The target is the Tat pathway signal sequence domain protein.

Target sequence: MNRRLSATLATAVLAGSLTAISTPAQAAPVPGCVDAGKVFRTISAKSTKWVPTNIHSDWARPGVNITYAKNKTGSWTLTNTIGAKAELNAVLAKASASYDVALAKTWSKSDTWRYSAKVERKAGKTKGRLMMFHEAKRFAVKKTLVYNKSGRCAVKTVYKKTLTAPVKRNVNVWGIQYS

Starting minibinder: QFDQEDFEKMLEKAMKKLKKRGLSFDSKEMKKELEKAAFDYFKSNGLAASKEDIGIMVKRFLEEEKEKQ

Co-folded model of the target and the binder:
Amino acid sequence: MNRRLSATLATAVLAGSLTAISTPAQAAPVPGCVDAGKVFRTISAKSTKWVPTNIHSDWARPGVNITYAKNKTGSWTLTNTIGAKAELNAVLAKASASYDVALAKTWSKSDTWRYSAKVERKAGKTKGRLMMFHEAKRFAVKKTLVYNKSGRCAVKTVYKKTLTAPVKRNVNVWGIQYS
Amino acid sequence: QFDQEDFEKMLEKAMKKLKKRGLSFDSKEMKKELEKAAFDYFKSNGLAASKEDIGIMVKRFLEEEKEKQ
Repeated sequence: MNRRLSATLATAVLAGSLTAISTPAQAAPVPGCVDAGKVFRTISAKSTKWVPTNIHSDWARPGVNITYAKNKTGSWTLTNTIGAKAELNAVLAKASASYDVALAKTWSKSDTWRYSAKVERKAGKTKGRLMMFHEAKRFAVKKTLVYNKSGRCAVKTVYKKTLTAPVKRNVNVWGIQYS
Repeated sequence: QFDQEDFEKMLEKAMKKLKKRGLSFDSKEMKKELEKAAFDYFKSNGLAASKEDIGIMVKRFLEEEKEKQ
């Protein structure tokens, strides 16, 4: 190959001869780990959590019977400890597969919410309120990267994070939240 | 506060008793009886869920038990 001396130029010109992408003429890459750059996400430490939504009564003292009845949009949104939107989406997809249930960043539903209960006396607690809880899944995610280490595939941990994500389906439980 | 593990243990105990009485774990009657047990569990623990939501919870429990077979 030779008239491509122009290597710096060669590429764009294939349909018209320019370069560079090509990088200039260079030796073939040294063989190494062909899987270098592959990423894996492993889900572990799975549990179900029931998260407090925005659907709740006012606080009341022990002994009070509370009734809640309102037409309102209930919702709950995860705290994004992952950061980047694309990475969060990848994590949620992996976790959804692991749990065999659809998870999302946010759950929401508009409804007429109704519940009544008595605030009980609890040691160390001075008040309670009716609270609607939504199903969420808590898990650890470990992201690993395969890289070339002196001609062999090696694996390093990019991060370990814990996340609690709401299920998409409308499964809710009422109870009393104490403070 | 809703204790998911305690709820699932209750369902497991109820399912075992119903199996001893001859119900298959994937029968309609098993699901119905577990929904009744779930409703009673919520009521006795100061909790509530809709009939639809209880059905979803029981269905999932039974699906998880089927995977253990």

Every structure here is computed, and every verdict on binding is a prediction drawn from a modeled interface rather than a measurement.

## Methionine at 42, glycine at 53

What does F42M+D53G do to the starting binder? It makes binding far less likely, by the model. In the binder's helix 2, Phe42 rests against target Val173, while Met42 finds no lasting partner. In helix 3, Asp53 meets target Val171 and hydrogen-bonds to the Asn172 backbone, whereas Gly53 only grazes Val173.

The binder also docks differently, perhaps because glycine has no side chain to supply that polar anchor. The starting design remains the parent sequence.

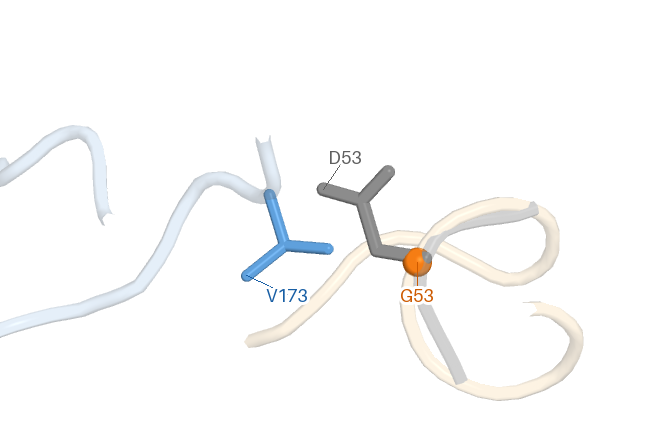
D53G near target Val173, with the old binder laid onto the new pose, the old side chain in gray, the new in orange and the target in blue. Dashes in these pictures mark polar contacts in a single prediction; only those that persist from model to model count as bonds in the text.

## Histidine at 42, arginine at 53

How about F42H+D53R at the same sites? This pair is expected to reduce affinity sharply. The mutant has no reliable placement, so we cannot tell what replaces the old contacts with target Val171, Asn172 and Val173. A long, positive arginine may fit poorly where a short aspartate reaches the target's backbone.

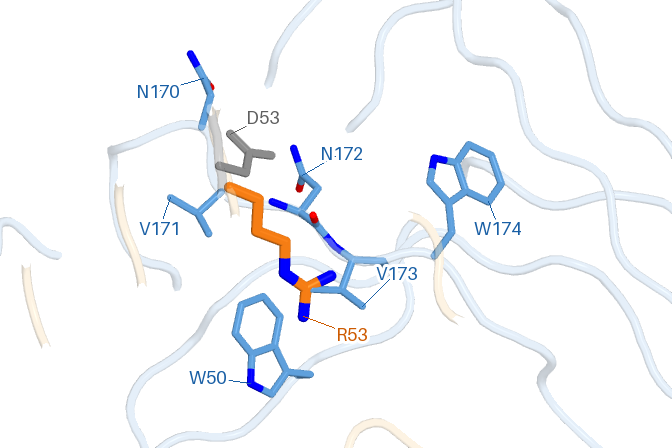
D53R laid onto the parent's pose, near target Trp50 and Asn170 through Trp174.

## Valines at 48 and 56

Do swaps as modest as A48V+I56V matter? Yes, the model rates this mutant less likely to bind. In the loop before helix 3, Val48 keeps alanine's contact with target Tyr115 and its backbone-to-backbone hydrogen bond with Trp174. On the helix, Ile56 reaches target Arg169 and Val171, but the shorter Val56 reaches only Val171. That lost packing may contribute, though either swap could be responsible.

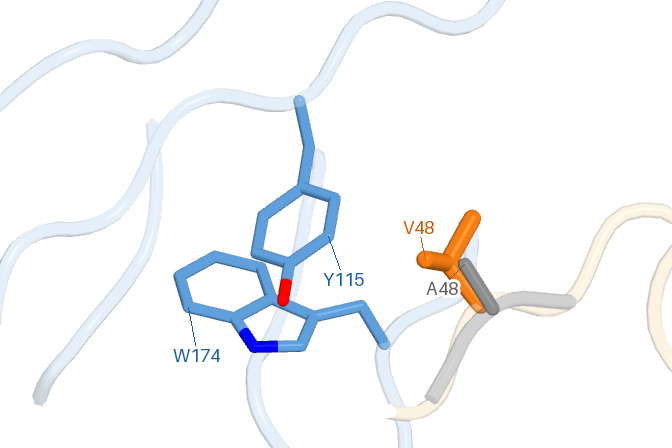
A48V beside target Tyr115 and Trp174.

## Glycine at 47, methionine at 56

What happens with L47G+I56M? Predicted affinity falls steeply. In the parent sequence, loop residue Leu47 covers target Val173, and Ile56 lies against target Arg169 and Val171. The mutant cannot be docked with confidence. Glycine removes a hydrophobic side chain and loosens the backbone, which could unsettle the loop.

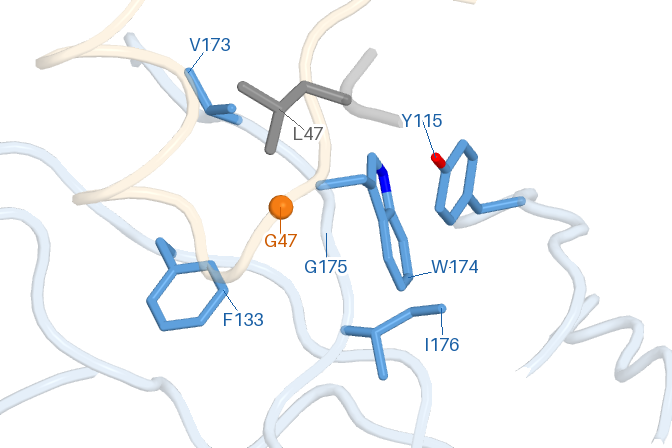
L47G laid onto the parent's pose, among target Tyr115, Phe133 and Val173 through Ile176.

## A ring and a change of charge

Where does L47F+R60E+K68A take the design? It is expected to enhance affinity, and it becomes the parent sequence. Phe47 keeps leucine's contact with target Val173 and extends to Gly175. In helix 3, Arg60 had a salt bridge to target Glu135 but sat near the positive Lys137 and Arg169. Glu60 reverses that arrangement, pairing with Lys137 and Arg169 at the price of a like charge beside Glu135.

Broader packing and better charge matching may both help. Binder position 68 has no steady target contact before or after, and the binder's Phe2 lets go of target Val173.

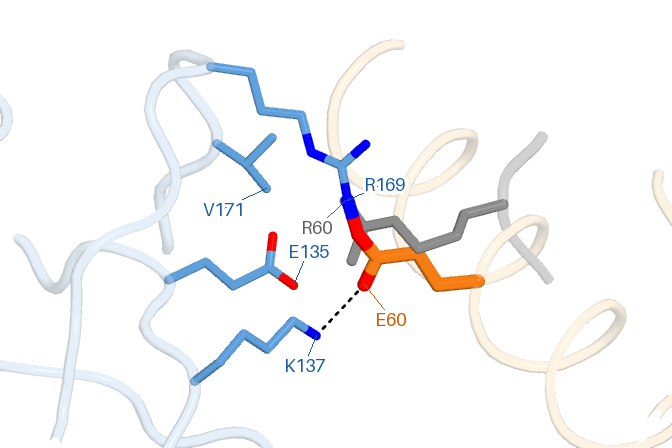
R60E among target Glu135, Lys137, Arg169 and Val171.

## Swaps at 2, 48 and 60

How does the new parent sequence take F2L+A48W+E60Y? By the model, binding becomes much less likely. Near the binder's N-terminus, Leu2 still touches target Trp50. Trp48 keeps alanine's contacts and, along with Phe47, adds packing against target Trp174. Tyr60, however, only leans on target Arg169, and the salt bridges are gone. Their loss, or the bulk at 48, may outweigh the added packing.

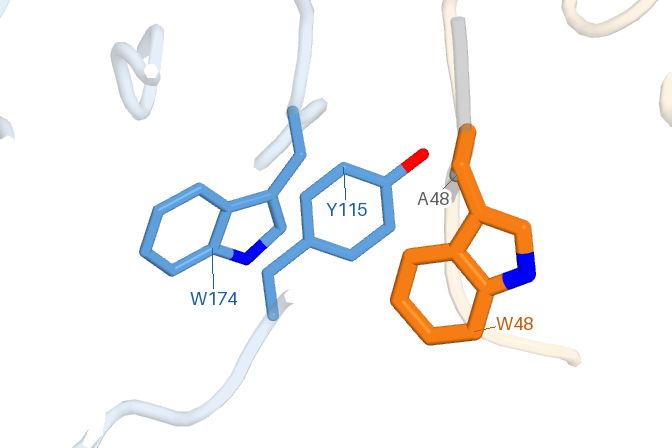
A48W next to target Tyr115 and Trp174.

## Valine at 56, arginine at 57

What comes of I56V+M57R in helix 3? A large loss of affinity is expected, and no trustworthy pose emerges. The parent's Met57 nestles against target Trp50, Val171 and Val173, a hydrophobic patch that probably offers little to a charged arginine. Shortening Ile56 may also weaken the packing against target Arg169.

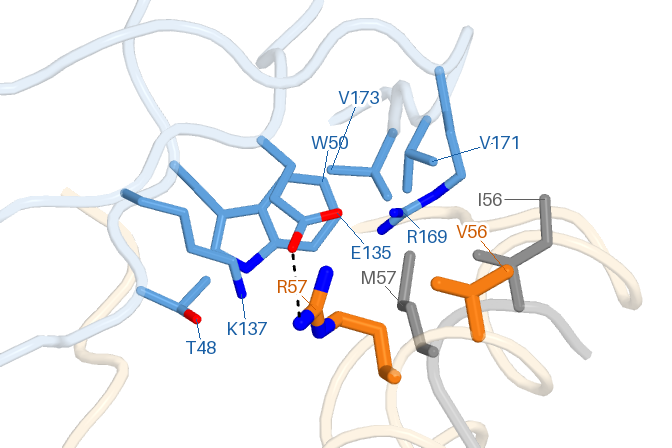
I56V+M57R, with target residues including Trp50, Arg169, Val171 and Val173.

## Glutamates at 53 and 56

Does the target suit the acidic pair D53E+I56E? No, this mutant is far less likely to bind, by the model. Glu53 retains aspartate's contacts and adds packing and a hydrogen bond with target Asn172. Glu56 forms a salt bridge with target Arg169, as does binder Glu64 with target Lys46.

What disappears is Ile56's packing against target Arg169 and Val171. Charged groups are costly to pull out of water, so the new polar contacts may not repay that loss.

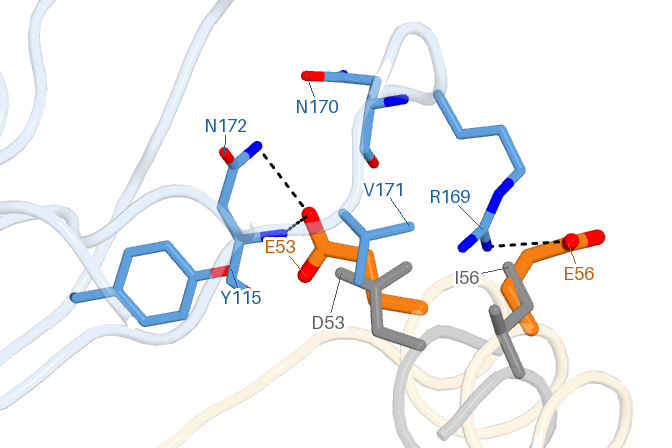
D53E+I56E, with target Tyr115 and Arg169 through Asn172.

## Rings at 4 and 53

What is the effect of Q4F+D53H? It is expected to reduce affinity greatly. In helix 1, Gln4 touches target Thr48 and hydrogen-bonds to Trp50, while Phe4 touches both but cannot make the bond. His53 stays against target Val171 and bonds to the backbone of Asn170 as well as Asn172. The missing Trp50 bond or histidine's size could matter, but the contacts do not clearly explain so large a drop.

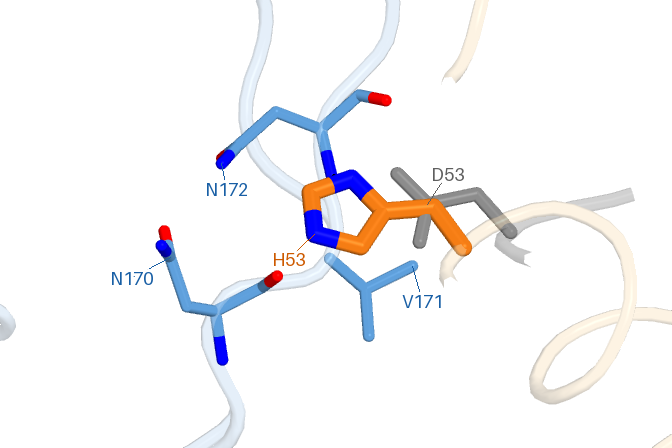
D53H alongside target Asn170, Val171 and Asn172.

## Leucine at 2, phenylalanine at 57

Does trading hydrophobic residues with F2L+M57F change anything? Predicted affinity stays about level. Leu2 keeps target Trp50 and adds Phe133 and Val173, while Phe57 keeps methionine's partners and adds target Glu135. Binder Gln4, Phe7 and Phe42 also settle against Trp50, but Gln4 loses its hydrogen bond and Phe47 leaves target Val173. The gains and losses seem to cancel, and the swaps are not carried forward.

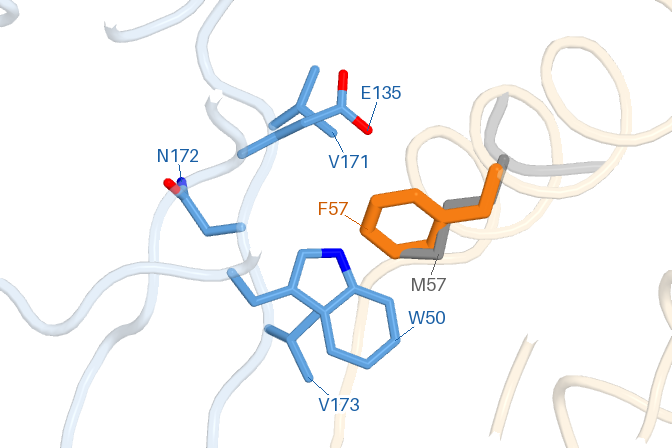
M57F with target Trp50, Glu135 and Val171 through Val173.

## Positive charges at 57 and 60

How does M57K+E60R fare? The model finds it much less likely to bind and gives it no dependable pose. Lysine brings a charge to where Met57 covers target Trp50, Val171 and Val173. Arginine puts a positive group back where Glu60 pairs with target Lys137 and Arg169. Either mismatch could plausibly do the damage.

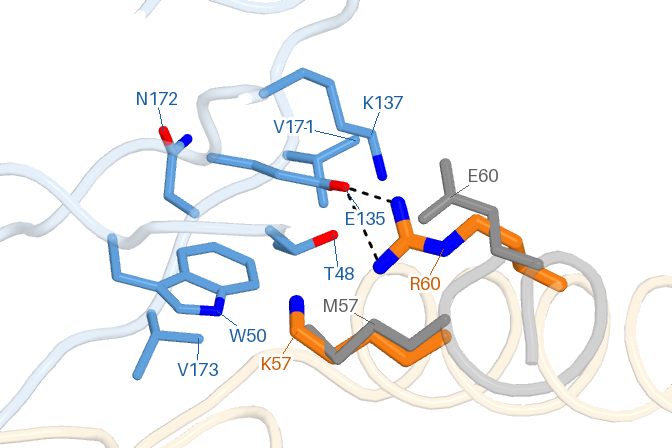
M57K+E60R, with target residues including Trp50, Glu135, Lys137 and Val171.

## Swaps at 2, 56 and 60

What about F2Y+I56A+E60L? Affinity is expected to drop a long way, and the mutant's position on the target is uncertain. Tyr2 adds a hydroxyl to the ring that met target Trp50, Ala56 has little of isoleucine's reach, and Leu60 cannot form salt bridges. The helix 3 swaps look costly, though their share cannot be separated out.

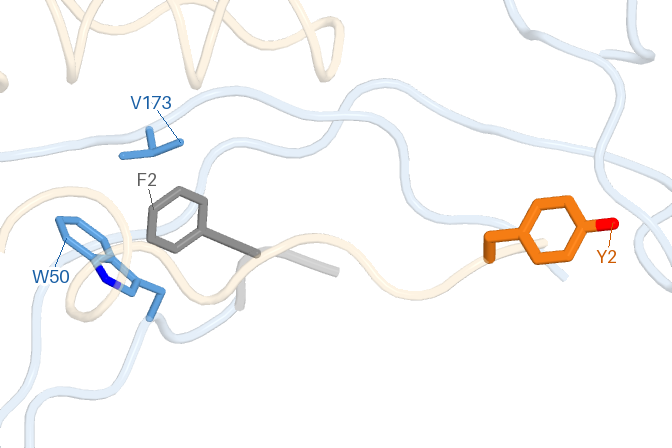
F2Y laid onto the parent's pose, near target Trp50 and Val173.

## Isoleucine at 12, serine at 53

Which way does E12I+D53S move things? This mutant is more likely to bind, by the model, and takes over as the parent sequence. Ser53 preserves aspartate's contact with target Val171 and its bond to the Asn172 backbone, and adds a bond to the Asn170 backbone. A small, neutral hydroxyl may fit this stretch more comfortably than a carboxylate.

Position 12 in helix 1 has no steady target contact either way, although an indirect effect is possible. Binder Lys59 now sits near the like-charged target Arg169.

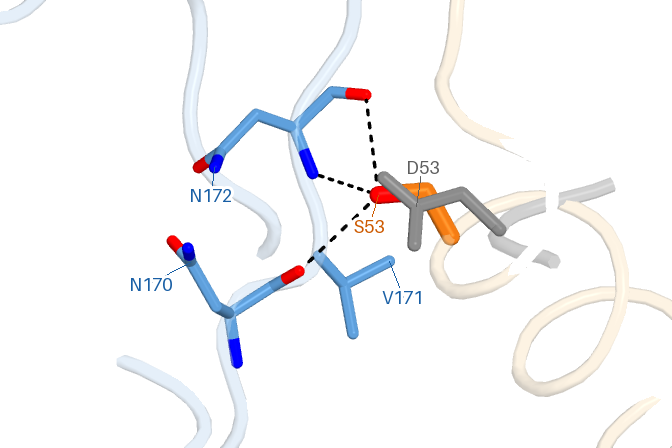
D53S beside target Asn170, Val171 and Asn172.

## The phenylalanines at 39 and 42

What does F39K+F42L do in helix 2? It is expected to enhance affinity, so both swaps join the parent sequence. Neither Phe39 nor Lys39 engages the target steadily, and Leu42 only brushes target Val173, where Phe42 sat firmly. Meanwhile, the binder's loop residue Ala49 comes to rest on Val173. Less bulk may let the loop settle, but the swapped residues' own contacts do not explain the gain.

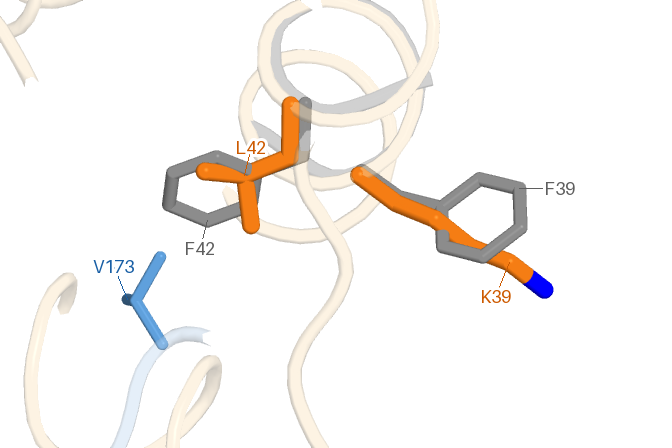
F39K+F42L, shown with target Val173.

## Branched side chains at 48 and 49

How does the loop respond to A48I+A49L? Binding becomes far less likely in the model, with no convincing docked arrangement. In the parent sequence, Ala48 touches target Tyr115 and pairs backbones with Trp174, while Ala49 lies on target Val173. Larger side chains may prevent such a close approach.

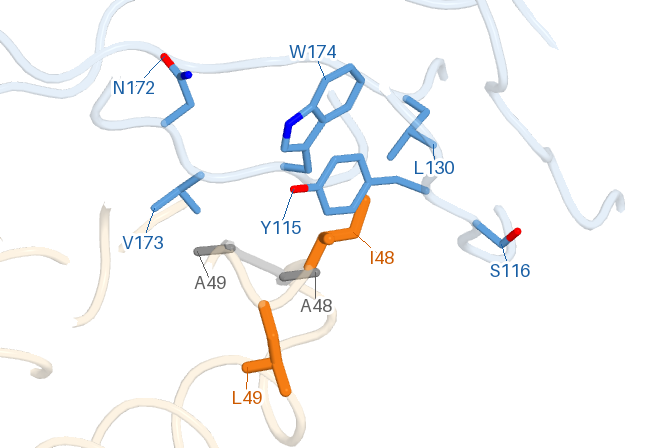
A48I+A49L laid onto the parent's pose, with target residues including Tyr115, Val173 and Trp174.

## Swaps at 4, 57 and 59

What follows from Q4L+M57Q+K59T? The trio is expected to cut affinity substantially. Leu4 touches target Trp50 but gives up glutamine's hydrogen bond and its Thr48 contact. Gln57 stays on target Trp50 while shifting from Val173 to Val171, placing a polar amide on hydrophobic surface. These changes may outweigh any benefit from Thr59 removing the like charge near target Arg169, or from Phe47 reaching target Trp174.

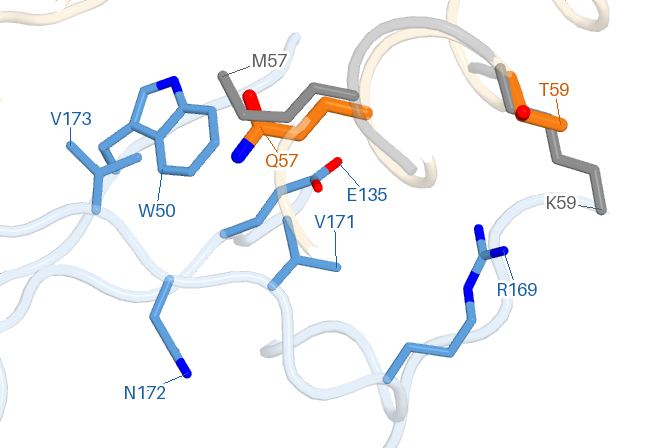
M57Q+K59T, with target residues including Trp50, Arg169, Val171 and Val173.

## Tryptophan at 2, valine at 48

Does the added bulk of F2W+A48V help or hurt? It leaves the mutant less likely to bind, by the model. Trp2 still meets target Trp50, and Val48 keeps alanine's links to target Tyr115 and Trp174. The visible change is next door, where binder Phe47 moves from target Val173 to Phe133. Valine may sit less easily in this loop, though the contacts leave the cause open.

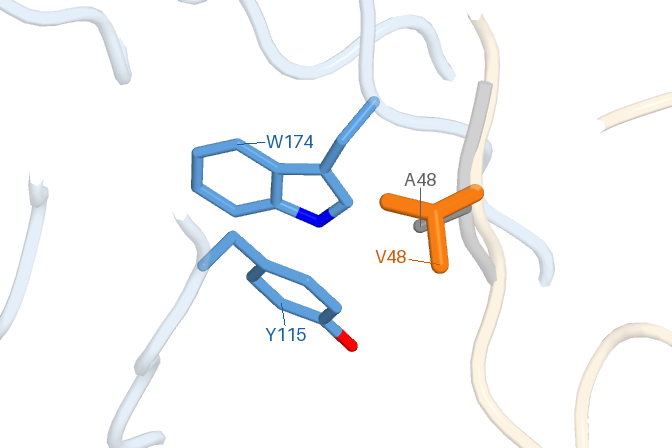
A48V with target Tyr115 and Trp174.

## Leucine at 2, tyrosine at 53

What does the model make of F2L+S53Y? It predicts much lower affinity. Leu2 remains on target Trp50. Tyr53 hydrogen-bonds to target Trp50 and Glu135 and packs more widely, but abandons serine's bonds to the Asn170 and Asn172 backbone.

Binder Gln4 and Phe7 gain packing on Trp50, and Phe47 on target Phe133. Yet Gln4 loses its hydrogen bond, Ala49 leaves target Val173, and Ile56 leaves target Arg169, which suggests that the large ring disturbs the wider fit.

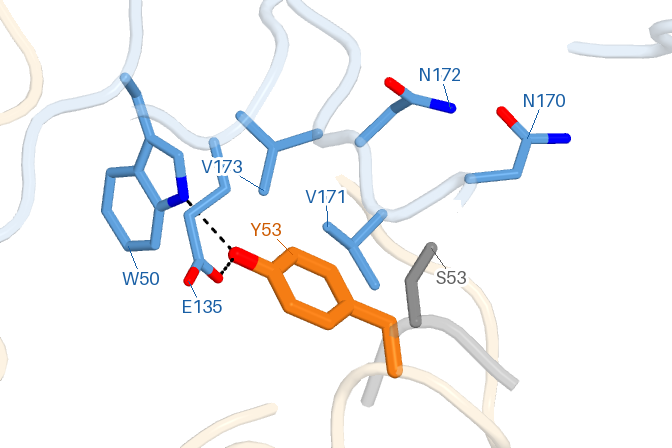
S53Y among target Trp50, Glu135 and Asn170 through Val173.

## What this target wants

The best design carries E12I+F39K+F42L+L47F+D53S+R60E+K68A. By the model, it is far more likely to bind than the starting binder, and its interface is predicted with confidence.

Final sequence: QFDQEDFEKMLIKAMKKLKKRGLSFDSKEMKKELEKAAKDYLKSNGFAASKESIGIMVKEFLEEEKEAQ

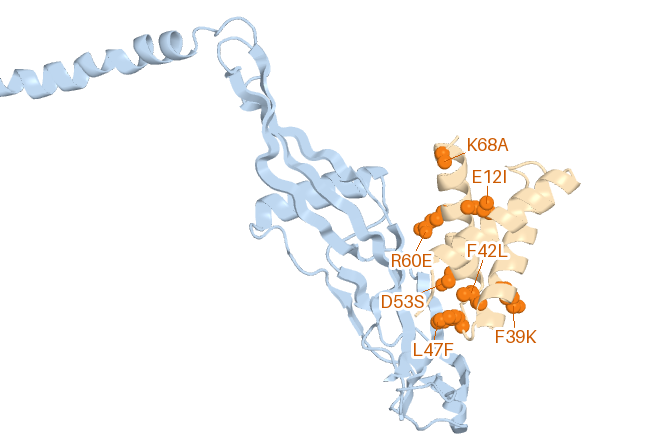
The whole final complex, with the target in pale blue, the binder in pale orange and the side chains that differ from the start as orange spheres.

The predictions favor a binder that hugs the target from Arg169 to Gly175. In the binder's loop, that means Phe47 over target Val173 and Gly175, followed by small residues: Ala48 pairing backbones with target Trp174 beside Tyr115, and Ala49 on Val173. Near the N-terminus, hydrophobic Phe2 and hydrogen-bonding Gln4 hold target Trp50.

In helix 3, they favor a small hydrogen-bonding serine at 53 for the target's Asn170 and Asn172 backbone, isoleucine at 56 against target Arg169 and Val171, and a hydrophobic methionine, or perhaps phenylalanine, at 57 on target Trp50. Acidic residues complete the face, with binder Glu60 and Glu64 pairing with target Lys137 and Lys46, respectively.

The predictions disfavor glycine at binder position 47, bulk at 48 and 49, glycine or large side chains at 53, shorter or charged ones at 56, polar or charged ones at 57, and losing the acid at 60. Because every mutant combines swaps, these preferences are inferences, and extra contacts alone are a poor guide to predicted affinity.